Mutating a nanobody against a Methylocystis plasmid stabilization protein

Target, the plasmid stabilization protein from Methylocystis: MTRKVAFSNATLRDLDEIFEYLAEQSQDLARARRLLDSILDHLEKIASFSTMFGRPRDELALGLRGFAYKKYVIYLRYEGKSLLVVNILHARRDAQALFGPEGGPSP

Starting nanobody, numbered sequentially along the chain: QVQLQESGGGLVQAGGSLRLSCAASGSDIIRNFLGWYRQAPGKQRELVAHSNRQGKTYYADSVKGRFTISRDNAKNTVYLQMNSLKPEDTAVYYCNALTLDPELGRADYWGQGTQVTVSS

Modelled complex:
Amino acid sequence: MTRKVAFSNATLRDLDEIFEYLAEQSQDLARARRLLDSILDHLEKIASFSTMFGRPRDELALGLRGFAYKKYVIYLRYEGKSLLVVNILHARRDAQALFGPEGGPSP
Amino acid sequence: QVQLQESGGGLVQAGGSLRLSCAASGSDIIRNFLGWYRQAPGKQRELVAHSNRQGKTYYADSVKGRFTISRDNAKNTVYLQMNSLKPEDTAVYYCNALTLDPELGRADYWGQGTQVTVSS
Repeated sequence: MTRKVAFSNATLRDLDEIFEYLAEQSQDLARARRLLDSILDHLEKIASFSTMFGRPRDELALGLRGFAYKKYVIYLRYEGKSLLVVNILHARRDAQALFGPEGGPSP
Repeated sequence: QVQLQESGGGLVQAGGSLRLSCAASGSDIIRNFLGWYRQAPGKQRELVAHSNRQGKTYYADSVKGRFTISRDNAKNTVYLQMNSLKPEDTAVYYCNALTLDPELGRADYWGQGTQVTVSS
């Protein structure tokens, strides 16, 4: 069963921030776009499998799963025929700060 | 079905200006990451200008200060204003739109290209 990739508004903002950071840091527009494409390609690949990817992260939010990709952690939730991408955060970001007030435990 | 059509290319002397247009049909460009690419003979396609979904713009170093990407949402059209053109800018220019839609997923659209030739 192939799932459809869906994007939260937070994920869309995360992708803007990832692109901006790399475009500004590297002064390499092509690299920033390749990273964006790479993330999107990987999500479609994940969604093509029937198995659930990522480690459960219920301590951050119920039903949340996360997996590392490059320097990022992709947070997602399986919702029937959809794979909802909840956030895409740099691995060094404090995920507890993002999910903490809404029910996530401390690190 | 989304279609992109570039226009405004042509032959111009070095130092001149051109404005490329990319008319979109079948989808609103306001929802898209927008880009202009160029490809010279024997070279790989190069991203020269990008606009995120909030309208912030980014440029390759080779065109920074000379090229400006913009959009007119009412006309569903993307523009590339090219000033101070150099022979090195000679290429086929392609418009690109990338949408990330909760219902339709990811879609990446390309125009057929328009030739820009800058003579010395």

All structures and binding outcomes here were predicted by a computer model, and none was measured.

1. N52Y/K56Y/R106M was predicted to weaken binding greatly. In the starting binder, Asn52 lay against target Asp16, Lys56 formed salt bridges with target Glu20 and Glu24, and Arg106 paired with target Asp37 and Asp41. The model could not place the mutant reliably, perhaps because positive charges facing acidic surfaces had been removed.

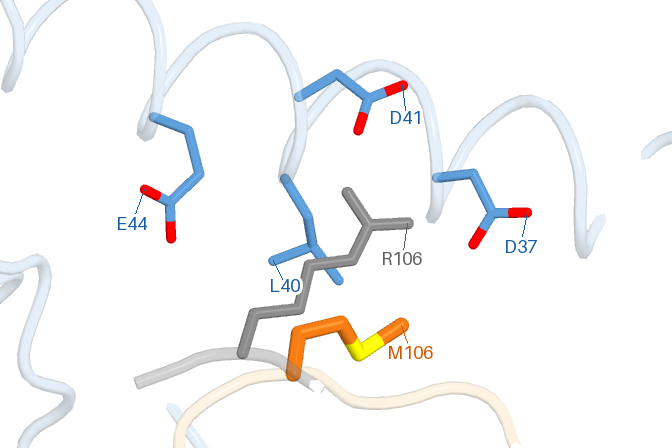
R106M near target Asp37, Leu40, Asp41 and Glu44, with the old side chain gray, the new one orange and target residues blue. Throughout, dashed lines are the polar contacts of just the one model drawn; the text goes by what most predictions agree on, which may be fewer bonds.

2. F33P/G105D/D108G came out far behind the start in the prediction. In CDR1, proline only grazed target Asp16, where phenylalanine had packed. In CDR3, Gly108 gave up the salt bridge to target Arg33, and Asp105 found no lasting partner. Proline and glycine may also have disturbed the loops' shapes.

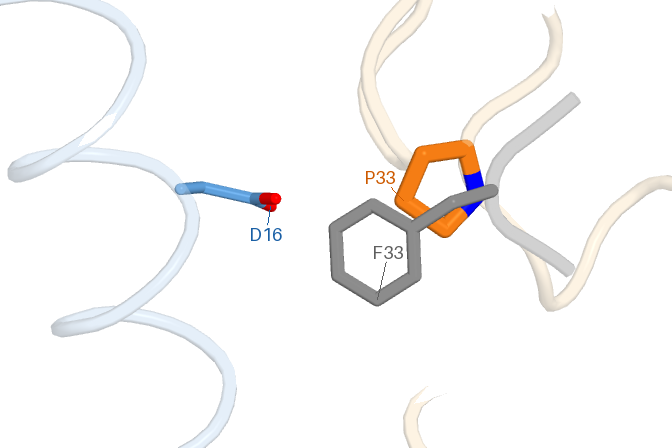
F33P beside target Asp16.

3. H50Y/L98F/R106T was predicted to bind far more weakly than the start. Although larger, the binder's new rings reached less of the target: Tyr50 lost target Leu29, and Phe98 lost target Leu36. Thr106 touched target Phe7 and Leu40 but could not replace arginine's salt bridges.

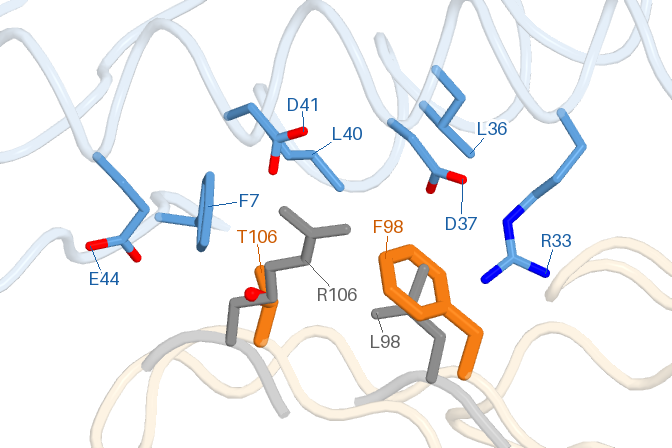
R106T and L98F among target Phe7, Leu36, Asp37, Leu40 and Asp41.

4. K56H/Y58F/E103W left predicted binding about level, and the start remained the current lead. In CDR2, His56 replaced lysine's salt bridges with a hydrogen bond to target Glu20, while Phe58 stayed on target Phe19 and Glu20 and traded Leu29 for Ala23. Binder Trp103 kept a backbone hydrogen bond to target Lys4, which requires no particular side chain.

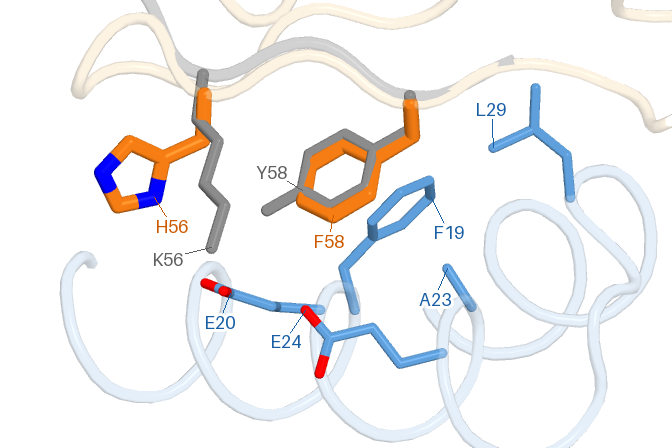
Y58F and K56H near target Phe19, Glu20, Ala23, Glu24 and Leu29.

5. Y59F/L100I/G105D was less likely to bind than the start, by the model. Binder Leu100 had nestled among target Phe7, Leu12 and Leu40. Isoleucine, which branches closer to the backbone, lost the Leu12 contact, suggesting that shape mattered in this hydrophobic patch. Binder positions 59 and 105 had little contact before or after.

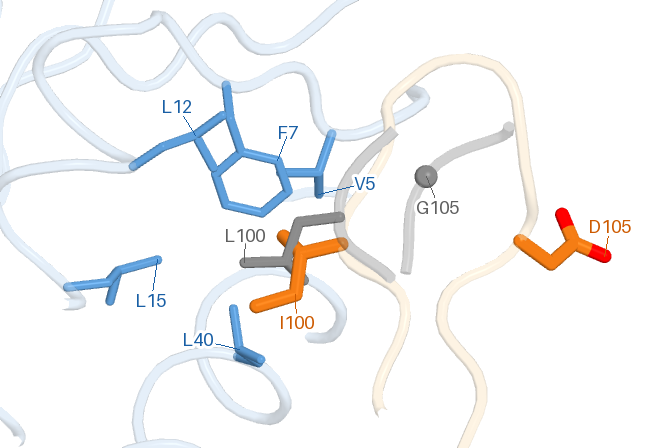
L100I and G105D with target Val5, Phe7, Leu12 and Leu40.

6. F33I/P102Y/A107Q was predicted to strengthen binding and became the current lead. Binder Pro102 had only brushed a target strand, whereas Tyr102 made a backbone-to-backbone hydrogen bond with target Phe7 and leaned on target Leu84. Proline lacks a backbone NH, so replacing it plausibly eased strand pairing, though the mutation was not tested alone. Binder Ile33 sat more loosely on target Asp16 than phenylalanine had, and position 107 stayed clear of the target.

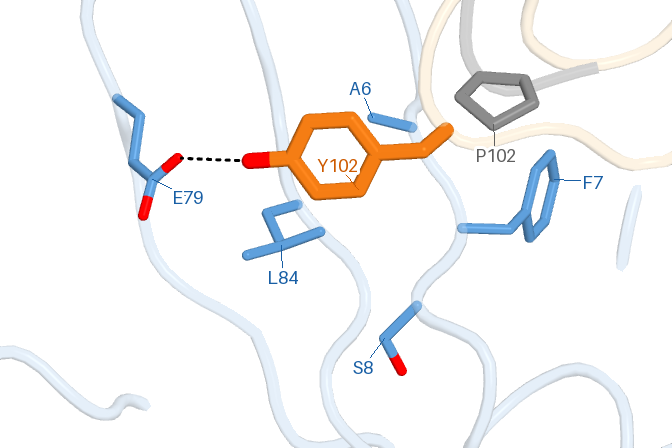
P102Y alongside target Ala6, Phe7, Glu79 and Leu84.

7. H50M/L98Y/R106W fell far behind the current lead in the prediction. The original side chains had covered target Phe19, Leu29 and Leu40, with binder Arg106 also bridging to target Asp37, Asp41 and Glu44. No dependable arrangement of the complex emerged, so lost charge and added bulk were only possible explanations.

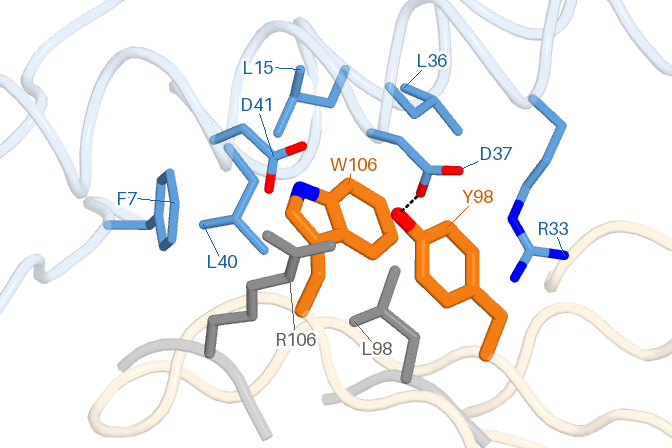
R106W and L98Y near target Leu36, Asp37, Leu40 and Asp41.

8. N52D/Y58I/Y59Q was predicted to weaken binding. Binder Asp52 put a negative charge against target Asp16, which the neutral asparagine had lightly touched, making repulsion a likely cost. Binder Ile58 kept tyrosine's packing partners and added target Leu29, while position 59 remained peripheral.

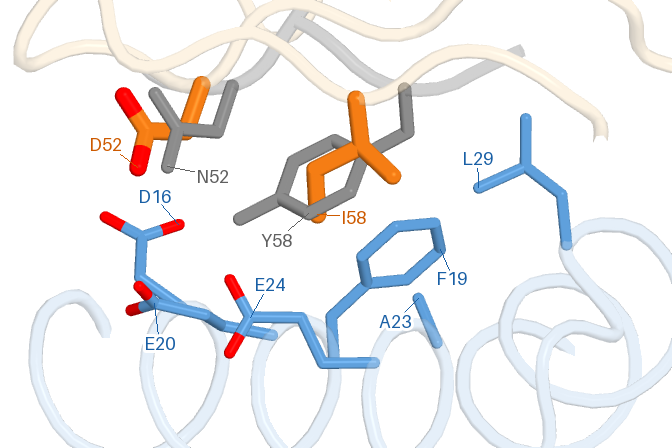
Y58I and N52D facing target Asp16, Phe19, Glu20, Ala23 and Leu29.

9. Y58F/D101S/L104G came out ahead in the prediction and was carried forward. The contacts did not explain the gain. Binder Phe58 covered target Phe19, Glu20 and Ala23 just as tyrosine had, Ser101 preserved the backbone pairing with target Phe7, and Gly104 lost a backbone hydrogen bond to target Lys4.

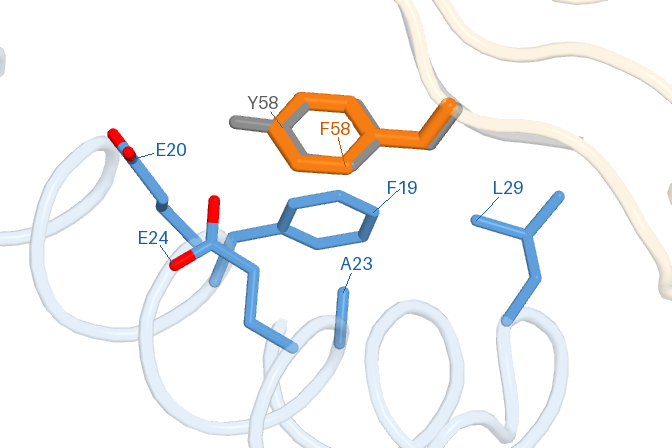
Y58F beside target Phe19, Glu20 and Ala23.

10. S101D/E103R/R106Y was predicted to bind more weakly than the current lead. Binder Tyr106 rested on target Leu40 and Glu44 and hydrogen-bonded to target Asp41, but arginine's salt bridges were gone. Binder Arg103, like the glutamate before it, hardly engaged. Position 101 lost its pairing with target Phe7, although aspartate had supported that bond earlier, so the loop may have shifted as a whole.

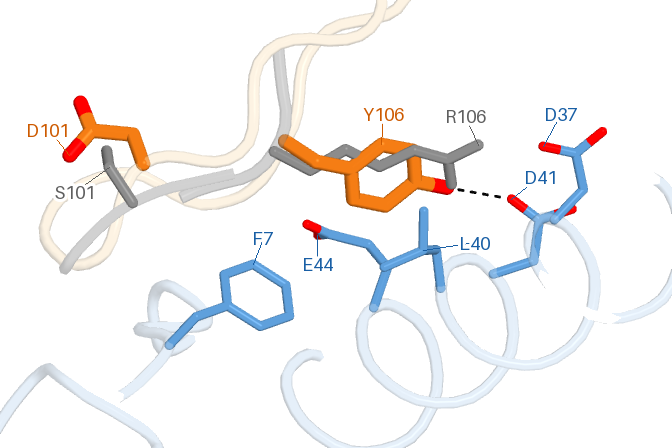
R106Y and S101D with target Phe7, Asp37, Leu40, Asp41 and Glu44.

11. R31G/R53S/T99N was predicted to bind more tightly and took over as the current lead. In CDR2, Ser53 stayed against target Leu12 and exchanged arginine's salt bridge to target Asp16 for side-chain and backbone hydrogen bonds. A small polar residue may have let the loop settle closer to that helix. Binder positions 31 and 99 had little or no target contact either way, but could have contributed indirectly.

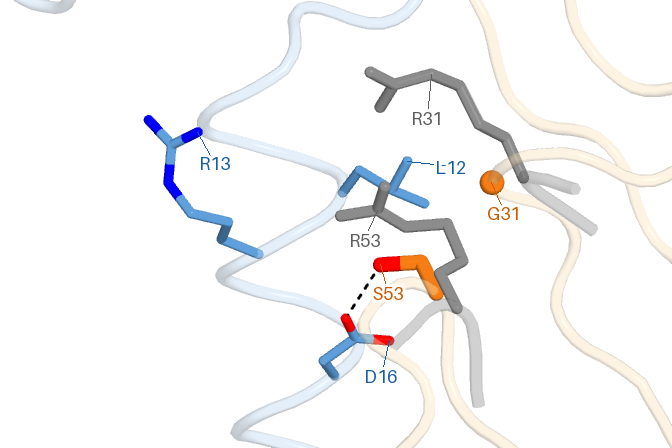
R53S and R31G near target Leu12, Arg13 and Asp16.

12. I33F/L100Y/G105S made binding much less likely, by the model. Yet packing grew: binder Phe33 reached target Phe19, Arg33 and Leu36, and Tyr100 added target Leu15 and Leu36, while Ser105 stayed marginal. Meanwhile, binder Ser53 lost its backbone bond to target Asp16, and binder Tyr102 lost a hydrogen bond it had acquired with target Glu79. The larger rings may have wedged these contacts apart.

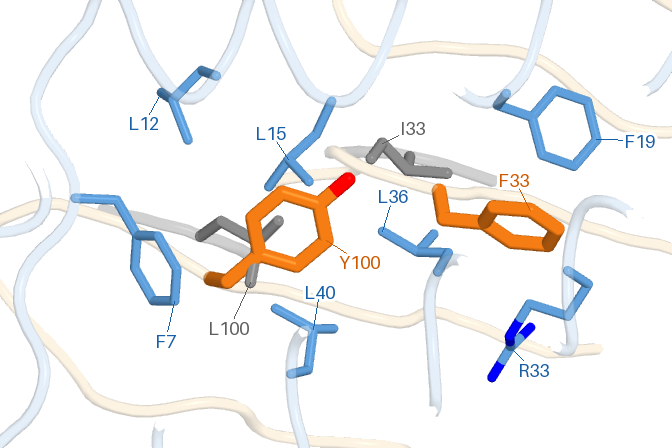
L100Y and I33F among target Phe7, Leu12, Leu15, Phe19, Arg33 and Leu36.

13. N52E/Y59I/R106S was predicted to weaken binding sharply. None of the new side chains held a consistent contact, so binder position 52 no longer met target Asp16, and position 106 lost its salt bridges and its packing on target Leu40. Adding an acid while removing a base probably suited this acidic face poorly.

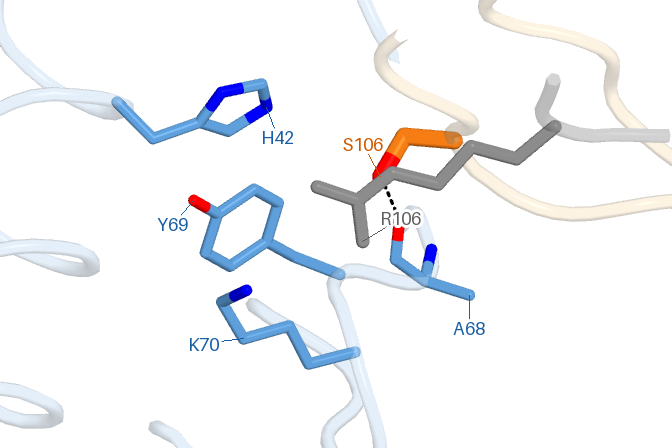
R106S, with the old binder overlaid on the new pose, and target His42, Ala68, Tyr69 and Lys70.

14. S53R/Y102P/D108T came out behind in the prediction. With proline back, the binder lost its contacts with target Glu79 and Leu84, and neither position 101 nor 102 paired with target Phe7. Binder Arg53 traded the hydrogen bonds to target Asp16 for a salt bridge, and Thr108 let go of target Arg33. Any of these could have mattered.

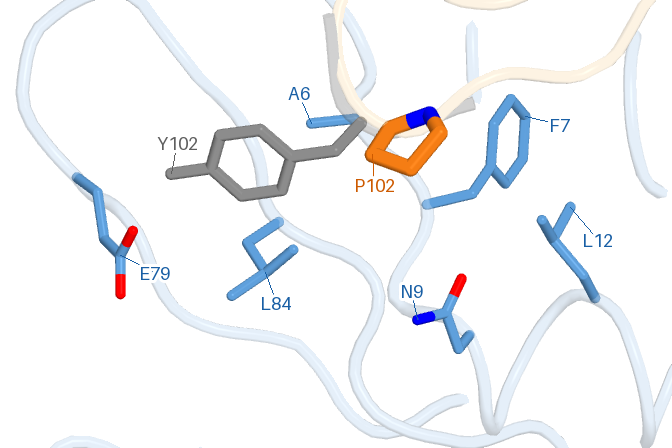
Y102P near target Ala6, Phe7, Glu79 and Leu84.

15. S101G/Y102D/G105R was less likely to bind than the current lead, by the model. Binder positions 101 and 102 both came away from the target, giving up the backbone pairing and tyrosine's side-chain contacts. Binder Arg105 merely skimmed target Val5 and Glu44. A new backbone bond between binder Gly104 and target Val5 apparently did not compensate.

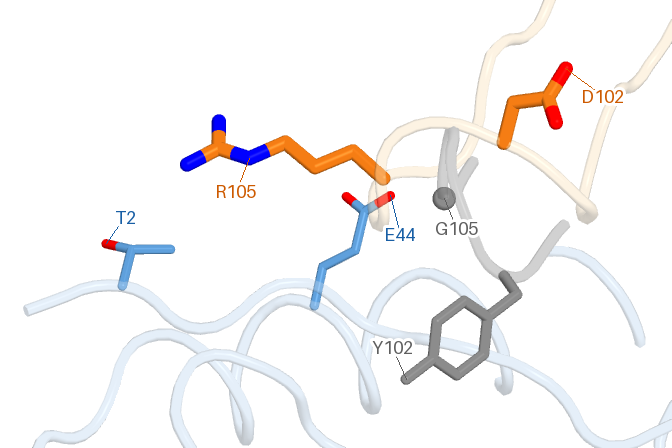
Y102D and G105R, with the old binder overlaid on the new pose, and target Thr2 and Glu44.

16. Y59L/G105Y/R106L was predicted to bind far more weakly. Binder Tyr105 spread over target Lys4, Val5 and Ala6, where glycine had made little contact, and Leu59 stayed peripheral. Binder Leu106 packed against target Phe7 and Leu40 but offered the nearby acids no charge. Backbone pairing with target Phe7 moved from binder positions 101 and 102 to Gly104, suggesting that CDR3 had slipped along the strand.

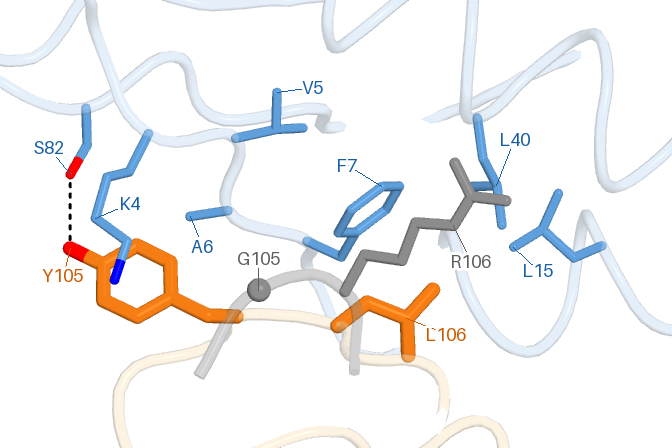
R106L and G105Y with target Lys4, Val5, Ala6, Phe7 and Leu40.

The best design came from step 11 and finished far ahead of the start in the prediction, with a confidently modelled interface. It combined F33I/P102Y/A107Q, Y58F/D101S/L104G and R31G/R53S/T99N.

Final sequence: QVQLQESGGGLVQAGGSLRLSCAASGSDIIGNILGWYRQAPGKQRELVAHSNSQGKTFYADSVKGRFTISRDNAKNTVYLQMNSLKPEDTAVYYCNALNLSYEGGRQDYWGQGTQVTVSS

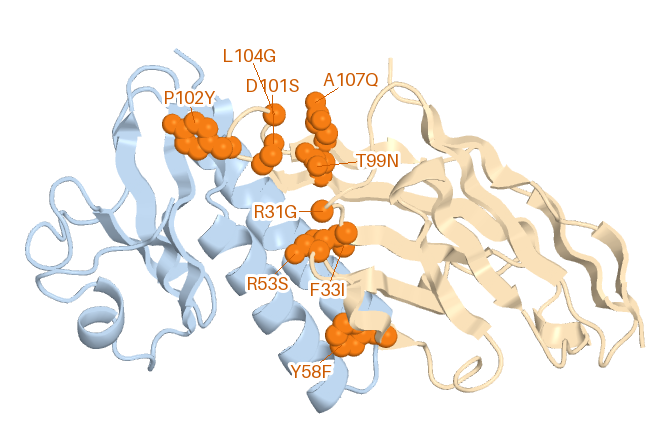
The final complex, with the target pale blue, the binder pale orange and side chains that differ from the start as orange spheres.

Because mutations always came in groups, the preferences at individual positions were inferences. In CDR3, the predictions most consistently favored Arg106, whose long, positive side chain crossed target Leu40 and met target Asp37, Asp41 and Glu44. They also favored binder Leu100 in the hydrophobic patch of target Phe7, Leu12 and Leu40, and binder Ser101 and Tyr102 pairing with the target's Phe7 backbone, the tyrosine also reaching target Glu79 and Leu84. Target Arg33 was held by the binder's acidic Asp108 and polar Tyr37 and Asn96.

In CDR2, the predictions favored small, neutral polar residues at 52 and 53 beside target Asp16, an aromatic ring at 58 over target Phe19, and a partner at 56 for target Glu20. They disfavored designs that replaced the binder's Arg106 or Gly105, put an acid at 52, crowded 98 or 100 with aromatic rings, or broke the strand pairing, even when new packing appeared in exchange.